Engineer: The target is the SUF system FeS assembly protein, NifU family, from Lactobacillales, and the chain shown may be one domain of it. The binder is a 68-residue minibinder. Here are the two sequences.

Target: MGLEQLNDLYQMTILDHAQHPRHFGSLAQANYRMELYNPTCGDQLEVQMLVQDGIIQDISFMGTGCSISLASASMMTQTLKGHDLDQAQELIQNFDFLIGGLDDQGQTHSLSLQDQAQLKDATILAGVRKFPARYKCAALAWKASQACLDQHLQDQTQKGSDSSHGHDSTN

Starting binder: GTVYTYRASLQPNPHGRGTLRLLVFARPADDPEAEPIRVAKGIFPVPAARAAETAREAFVPMVHLLEQ

Predicted complex (target, then binder):
Amino acid sequence: MGLEQLNDLYQMTILDHAQHPRHFGSLAQANYRMELYNPTCGDQLEVQMLVQDGIIQDISFMGTGCSISLASASMMTQTLKGHDLDQAQELIQNFDFLIGGLDDQGQTHSLSLQDQAQLKDATILAGVRKFPARYKCAALAWKASQACLDQHLQDQTQKGSDSSHGHDSTN
Amino acid sequence: GTVYTYRASLQPNPHGRGTLRLLVFARPADDPEAEPIRVAKGIFPVPAARAAETAREAFVPMVHLLEQ
């Protein structure tokens, strides 16, 4: 009874996010955009992110996909918006563990109740862990967000180490 | 899962000054005659001089996704 009843409630929340996606649409001020296509199921999502002052100031997504991929993207925008980059990186990794991602040693991880609470509605996708075929659907938007953050981190590292190049060759 | 071969290109974004466009294509490793499929497109606010490192950063999450 218990798990089946929880699954029914989660299905309604997943359908709500898929049918009424939060932050759906283009974000004109975005400085990072990443579109990923999953050829296994045909899901195609683009994340648009405004990263300023070390914070995800705003985030949106567009695209098409199954209910899991659209709901996961909707939940991702609510989870990541407003966090600094270290917090966002931790949330992305925790979500990956939630849905069955593996660590460096090939092991799964359980999240603390505190870590789960920080994922907000996205915690209900924990059921994906039981259905590995759905991992790619659930992960798609979060991987696109990871790519935006990885690129931003690289940009910040280059600016710090490349301070002499623009001055030597310009003006 | 399926193992893929990847090719990436990084070019100035034709629709925006001061941004780069990354395209990543994938093909099943066991089907060299398959038409490559675009699996990623990124738009970033970067100087063109960092093309290779930019492609690597966008590439890793896609590989993890496709081959998970």

Which surfaces meet?

Analyst: On the target, one side of the site is a strand running from N31 to Y37, with P39 in the loop after it. The other is helical, from Y135 to Q154. The binder answers with its third strand, residues 37 to 47, and its first helix, which leads into a short C-terminal loop.

In the starting design, the binder's strand pairs with the target's strand through backbone hydrogen bonds from V39, K41 and I43. Binder R38 forms a salt bridge with target E35, F44 lies against Y32 and Q151, and P45 against N31 and Y32. On the binder's helix, T54 hydrogen-bonds to Q151, E57 sits uncomfortably near D150, which is also acidic, and P61 touches K143, Q146 and A147. L65 and L66 add nonpolar contacts, and Q68 reaches Y135.

Engineer: How far can any of this be trusted?

Analyst: Structures and outcomes alike are computed: each verdict comes from predicted interface scores, not from a measured affinity. Whether any of these designs really binds is unknown. Each trial is compared with the best design so far, the reference, which is for now the starting design.

Engineer: Trial 1 is Q68I, in the C-terminal loop. It swaps a polar amide for a branched hydrocarbon. What happens?

Analyst: The modelled interface deteriorates sharply, and the reference stays as it is. Q68 both hydrogen-bonds to and rests against target Y135. Isoleucine's side chain cannot make that hydrogen bond, which may contribute. But the prediction settles on no reliable pose for the variant, so there are no new contacts to confirm it.

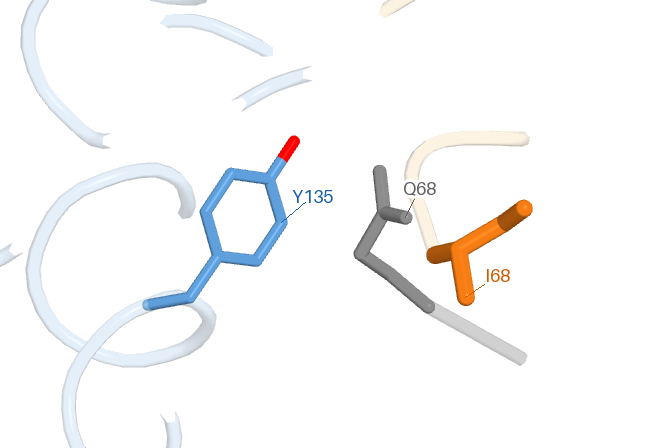
Close-up of Q68I, with the variant laid onto the earlier design's pose: the old side chain is gray, the new one orange and the target's Y135 blue. These views use one predicted model apiece and draw its polar contacts as dashes; the text follows the consensus of the predictions, so the two can differ.

Engineer: Trial 2 is R38I, on the third strand. A positive charge gives way to a neutral, greasy side chain. How does it fare?

Analyst: It is predicted to diminish binding by a large margin, so R38 remains in the reference. The arginine's partner is target E35, and their opposite charges form a salt bridge. Isoleucine has no charge to offer, so E35 probably loses its partner. Again the model gives no dependable placement, and the new contacts can't be read.

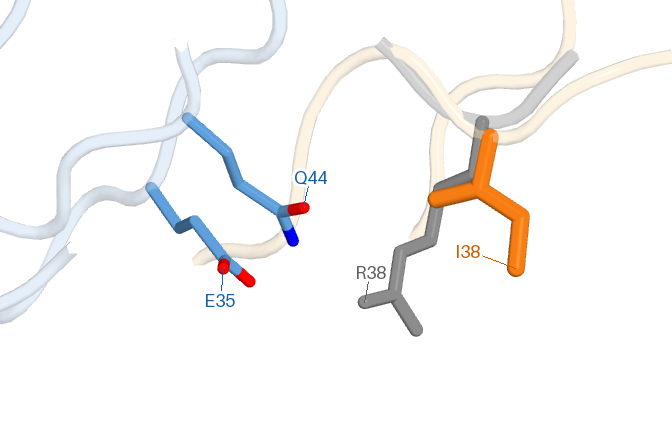
Close-up of R38I, drawn with the target's E35 and Q44.

Engineer: Trial 3 is V39F, next door on the same strand. The side chain stays nonpolar but becomes much larger and aromatic. Does the strand accept it?

Analyst: The modelled interaction is about as strong as before, and the reference is unchanged. The backbone hydrogen bond between residue 39 and target Y37 survives, while the side chain's contact with P39 disappears. The pose also shifts: E57 gains a hydrogen bond to Q154, and P61 loses K143 and A147. These gains and losses may roughly cancel, though the contacts can't prove it.

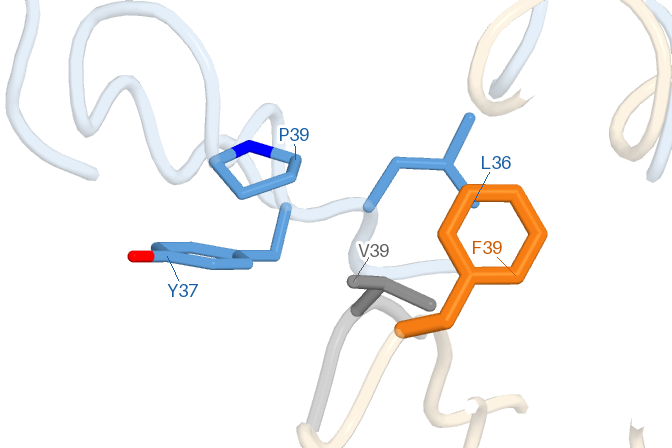
Close-up of V39F, drawn with the target's L36, Y37 and P39.

Engineer: Trial 4 is L66R, near the end of the helix. It puts a long, charged side chain where there was a nonpolar one. What is the verdict?

Analyst: The modelled interface gets far worse, and L66 is kept. In the reference, the leucine side chain rests on target P39, while the residue's backbone hydrogen-bonds to K136. Arginine's charge is a likely misfit for that nonpolar contact. No trustworthy pose emerges, so where the arginine would go is unknown.

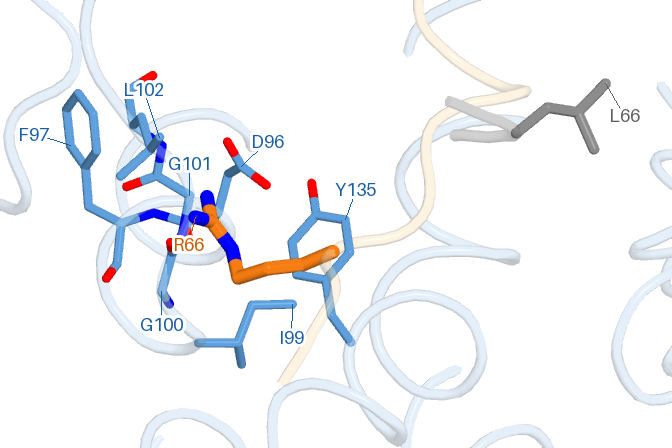
Close-up of L66R, with the variant laid onto the earlier design's pose and the target's D96, F97, I99, G100, G101, L102 and Y135 drawn.

Engineer: Trial 5 is L66I, at the same position. This time the side chain stays nonpolar and keeps its size, and only the branching differs. Is that gentler?

Analyst: The variant is still predicted to diminish binding, though less severely than the arginine, and the reference holds. Isoleucine keeps both the contact with P39 and the backbone hydrogen bond to K136. The one listed loss is elsewhere, where P61 no longer touches A147. That is thin evidence for a plain drop; the contacts don't really explain it.

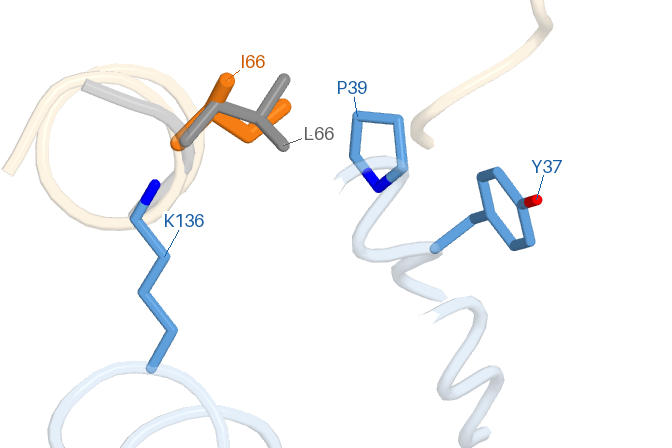
Close-up of L66I, drawn with the target's Y37, P39 and K136.

Engineer: Trial 6 is Q68L, back in the C-terminal loop. Leucine is as nonpolar as the isoleucine of trial 1 but branches further out. Where does it land?

Analyst: There is no real change in predicted binding, and Q68 stays in the reference. Leucine gives up Y135 and lies against K136 and K143 instead. The pose moves with it: L65 trades K136 for A147, and P61 loses K143 and A147. So losing the hydrogen bond to Y135 cannot by itself account for the collapse with isoleucine. Why the two hydrocarbons differ so much is not visible in the contacts.

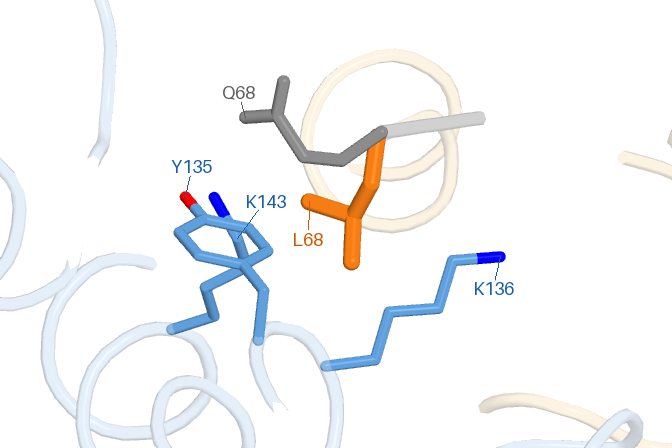
Close-up of Q68L, drawn with the target's Y135, K136 and K143.

Engineer: Trial 7 is P61R, on the binder's helix. A compact, rigid proline becomes a long, positively charged arginine. What does the model make of it?

Analyst: The modelled interface improves greatly, and P61R becomes part of the new reference. The proline touched K143, Q146 and A147. In a shifted pose, R61 lies against D150 and Q154 and hydrogen-bonds to Q151 and Q154. A positive charge beside acidic D150 is a plausible reason for the gain.

The rest of the interface moves too. K41 now touches E35 and forms a salt bridge with target E46, and R50 forms one with D162. In exchange, M62 leaves L36, and L65 leaves K136 and L140. The single change brings the whole gain, but how much comes from R61's own contacts and how much from the new pose can't be separated.

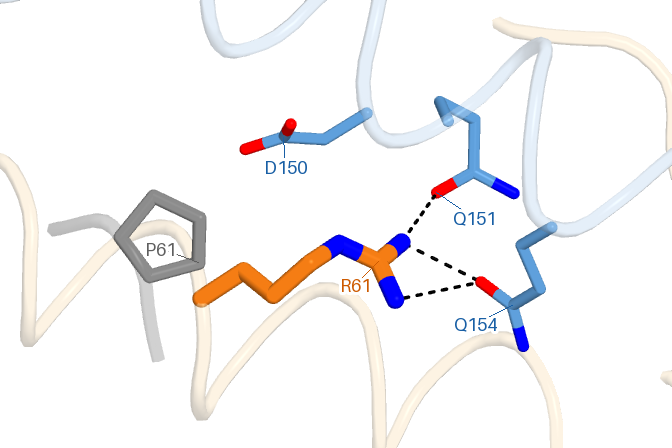
Close-up of P61R, with the old binder laid onto the new pose and the target's D150, Q151 and Q154 drawn.

Engineer: Trial 8 is V39I, now with R61 in place. It adds a single methylene group to the strand residue that was tried as phenylalanine. Does so small a change register?

Analyst: It does: the modelled interaction becomes much weaker, and V39 stays. Yet the listed contact is identical before and after, a backbone hydrogen bond with Y37. Size alone is a poor explanation, since the larger phenylalanine made little difference in the earlier pose. The contacts leave this one unexplained.

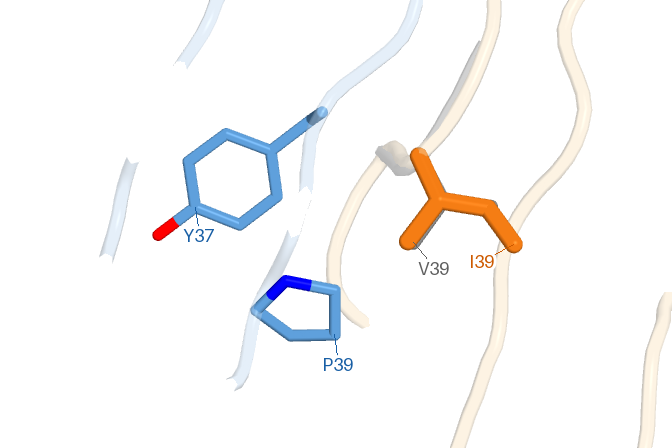
Close-up of V39I, drawn with the target's Y37 and P39.

Engineer: Trial 9 is I43H, further along the strand. A greasy side chain becomes a polar, aromatic one. What follows?

Analyst: The change is predicted to boost binding plainly, and the reference now carries both R61 and H43. The backbone hydrogen bond between residue 43 and target R33 persists, but the side chain no longer lies against R33. A polar histidine may simply suit the neighborhood of a charged arginine better than a hydrocarbon does.

Contacts change at a distance as well. Binder R17 gains a salt bridge with D155, though it also comes near the like-charged K159, and I37 reaches P39. K41 loses its salt bridge with E46, and L66 its contact with L36.

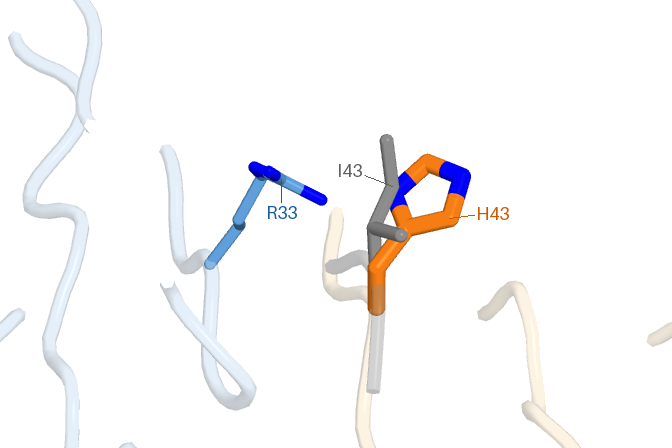
Close-up of I43H, drawn with the target's R33.

Engineer: Trial 10 is K41R, between two residues already tested on that strand. The positive charge stays and the side chain's shape changes. Any effect?

Analyst: Predicted binding hardly moves, so K41 remains. Both versions keep the backbone hydrogen bond with E35 and lie against that residue. Arginine adds salt bridges with E35 and E46, two acidic residues of the target, yet the ranking doesn't rise. The likeliest reading is that lysine's positive charge already does most of what this spot needs.

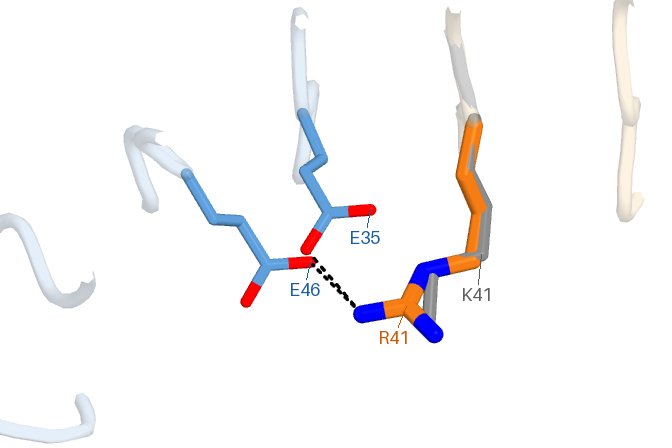
Close-up of K41R, drawn with the target's E35 and E46.

Engineer: Trial 11 is R61K, which revisits the helix position changed in trial 7. It also swaps one positive side chain for another. Does the difference matter here?

Analyst: The modelled interface is essentially level with the reference, which keeps R61. Lysine still lies against D150 but loses the hydrogen bonds to Q151 and Q154. Since the prediction barely reacts, the positive charge near D150 may count for more than those hydrogen bonds.

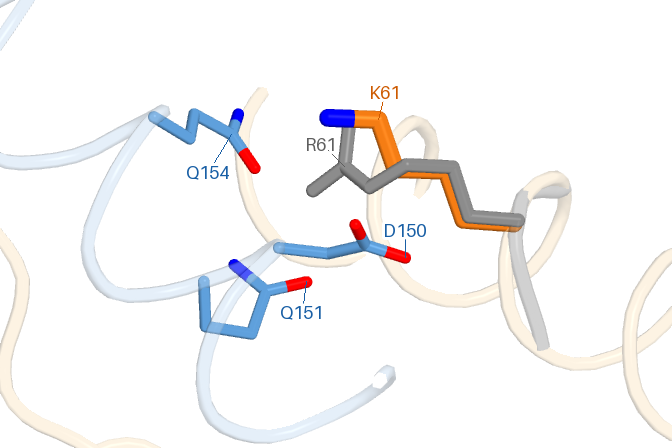
Close-up of R61K, drawn with the target's D150, Q151 and Q154.

Engineer: Trial 12 is A52E, at the start of the helix. A tiny neutral side chain becomes a longer acidic one. What does that do?

Analyst: Predicted binding stays about where it was, and A52 is retained. Neither alanine nor glutamate has a steady contact with the target, which fits the flat result. The only listed difference is that R17 now also lies against K159.

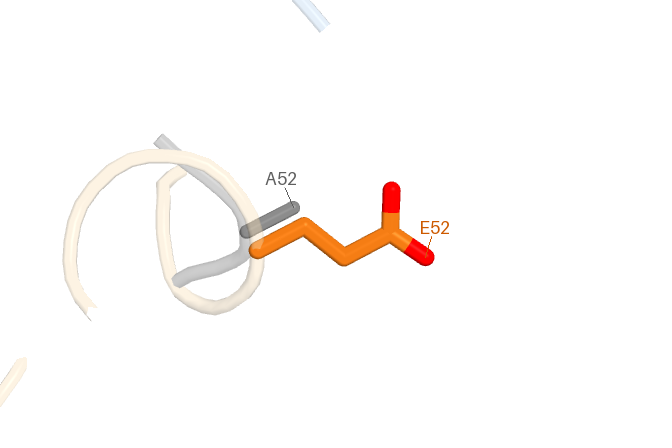
Close-up of A52E, with no target residue close enough to be drawn.

Engineer: Trial 13 is P45V, on the third strand. Both side chains are nonpolar, but valine lacks proline's ring. Can it stand in?

Analyst: The modelled interface deteriorates severely, and P45 stays. Proline lies against the ring of target Y32, whereas valine makes no steady contact with the target at all. Losing that nonpolar contact is a likely part of the cost. R17 also loses its salt bridge with D155. K41 regains E46 and L66 regains L36, but this doesn't rescue the prediction.

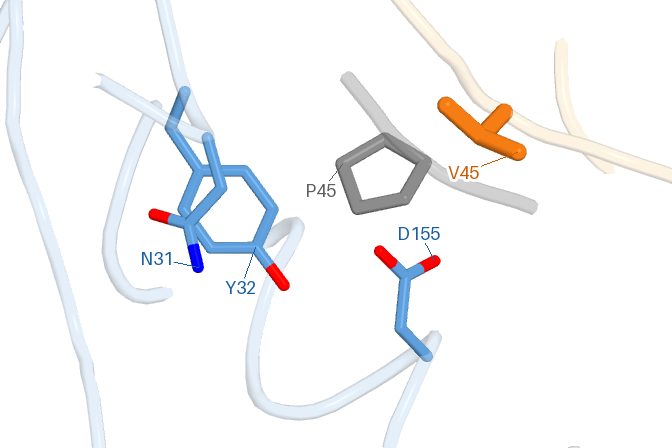
Close-up of P45V, drawn with the target's N31, Y32 and D155.

Engineer: Trial 14 is T54N, on the helix. One polar side chain replaces another, with an amide in place of a hydroxyl and a methyl. Is that a fair trade?

Analyst: Not according to the model, which predicts much weaker binding, and T54 is kept. On local contacts alone, one might expect the opposite: N54 keeps the hydrogen bond to Q158 and adds one to Q151. L65 also gains K143, and L66 gains L36. The notable loss is again R17's salt bridge with D155, which may contribute but hardly seems enough for so large a drop.

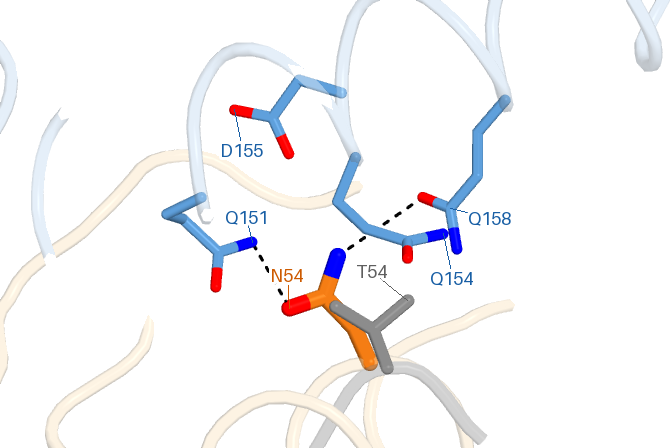
Close-up of T54N, drawn with the target's Q151, Q154, D155 and Q158.

Engineer: Trial 15 is F44Y, on the strand. The aromatic ring stays and gains a hydroxyl. Does the site notice?

Analyst: Very little: the modelled interaction is neither clearly stronger nor clearly weaker, and F44 stays in the reference. Tyrosine still touches Y32 and Q151 but drops M34. Elsewhere, M62 picks up L36 while I37 lets go of P39. Keeping the aromatic ring probably preserves most of what the phenylalanine was doing.

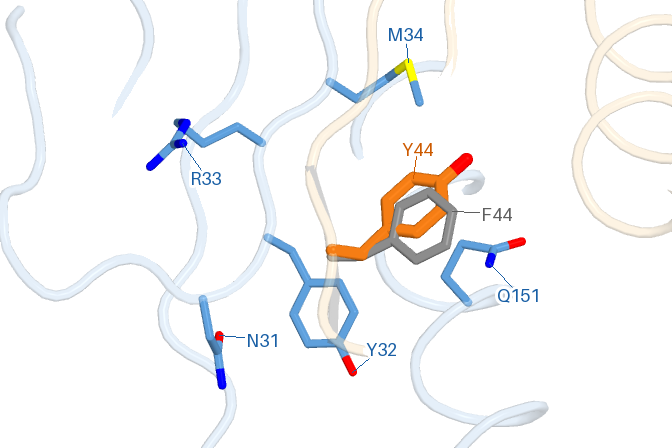
Close-up of F44Y, drawn with the target's N31, Y32, R33, M34 and Q151.

Engineer: Trial 16 is H43V, which returns to the position changed in trial 9. It puts a hydrocarbon there once more, smaller than the original isoleucine. How does it compare?

Analyst: It is predicted to diminish binding, plainly but not drastically, so H43 remains. Valine keeps the backbone hydrogen bond with R33 and, as isoleucine did, lies against that residue. Having that contact coincides with a poorer prediction in both cases, which fits the idea that a polar side chain suits this spot better. R17 loses D155 and Q68 loses its backbone hydrogen bond to K143, while K41 regains E46 and L66 regains L36.

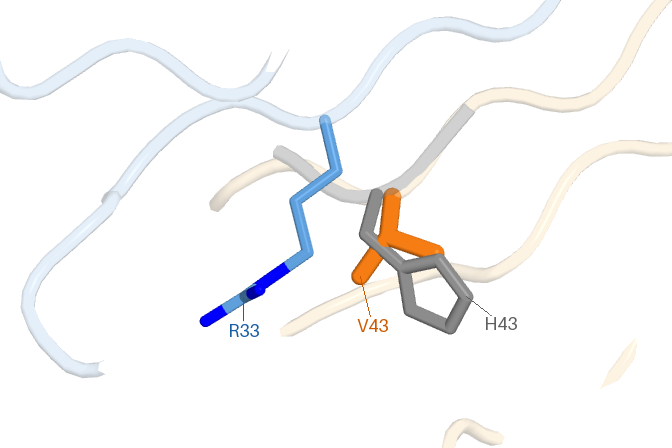
Close-up of H43V, drawn with the target's R33.

Engineer: Trial 17 is F44Q, at the strand position tried as tyrosine. This time the aromatic ring goes and an amide arrives. What changes?

Analyst: Predicted binding is much the same, and the reference keeps F44. Glutamine loses Y32 and M34, still touches Q151, and gains a hydrogen bond to Q154. R61 meanwhile gives up its hydrogen bonds to Q151 and Q154. T54 gains a backbone hydrogen bond to Q154, M62 reaches L36, and L65 reaches K143. A polar side chain can evidently find polar partners here, which may offset the lost aromatic contact.

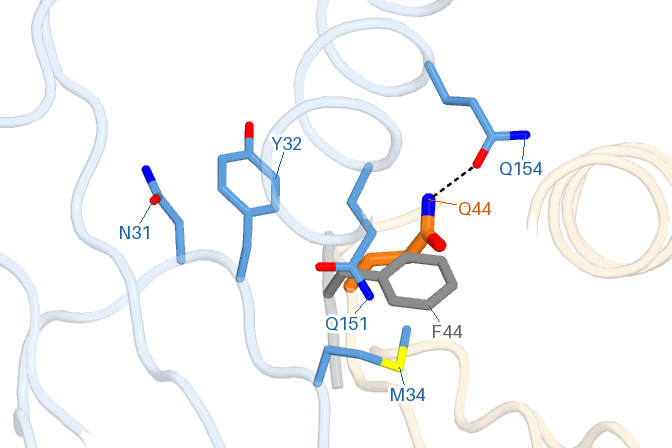
Close-up of F44Q, drawn with the target's N31, Y32, M34, Q151 and Q154.

Engineer: Which design comes out on top, then?

Analyst: The overall best is the starting design with P61R/I43H, and its modelled interface is far better than the starting one.

Final binder: GTVYTYRASLQPNPHGRGTLRLLVFARPADDPEAEPIRVAKGHFPVPAARAAETAREAFVRMVHLLEQ

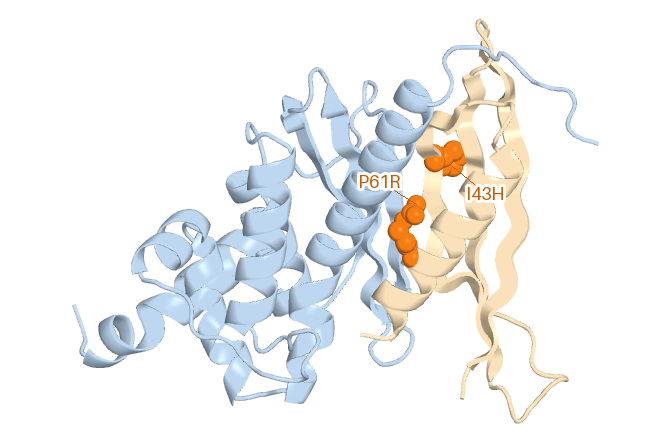
The whole final complex, with the target in pale blue, the binder in pale orange, and the side chains that differ from the start as orange spheres.

Engineer: What does this target want from a binder?

Analyst: The predictions favor a strand that pairs with the target's N31 to Y37 strand, backed by a helix lying along the target's helix. On the binder's strand, position 38 calls for a positive charge to meet E35; the neutral isoleucine fails there. Position 41 works with lysine or arginine, near E35 and E46. Position 43 favors polar histidine over isoleucine or valine beside R33, and position 45 favors proline against Y32. Position 44 is forgiving, as phenylalanine, tyrosine and glutamine score alike.

On the binder's helix, position 61 wants a positive charge near D150, and arginine and lysine serve about equally. Position 54 favors threonine over asparagine, for reasons the contacts don't show. Position 66 favors leucine: isoleucine costs something and arginine far more. Position 52 touches nothing, so there is little to gain there.

Engineer: And what should a designer avoid?

Analyst: Avoid removing the charge at 38, placing one at 66, or giving up proline at 45. Be wary of isoleucine at 39 and 68, even though phenylalanine at 39 and leucine at 68 are tolerated. Those two tolerant results, like every test at 38, 66 and 68, come from the starting design, before R61 and H43 shifted the interface, so they may not carry over. Nor does a longer list of contacts guarantee a better prediction: asparagine at 54 gains hydrogen bonds and still falls far behind.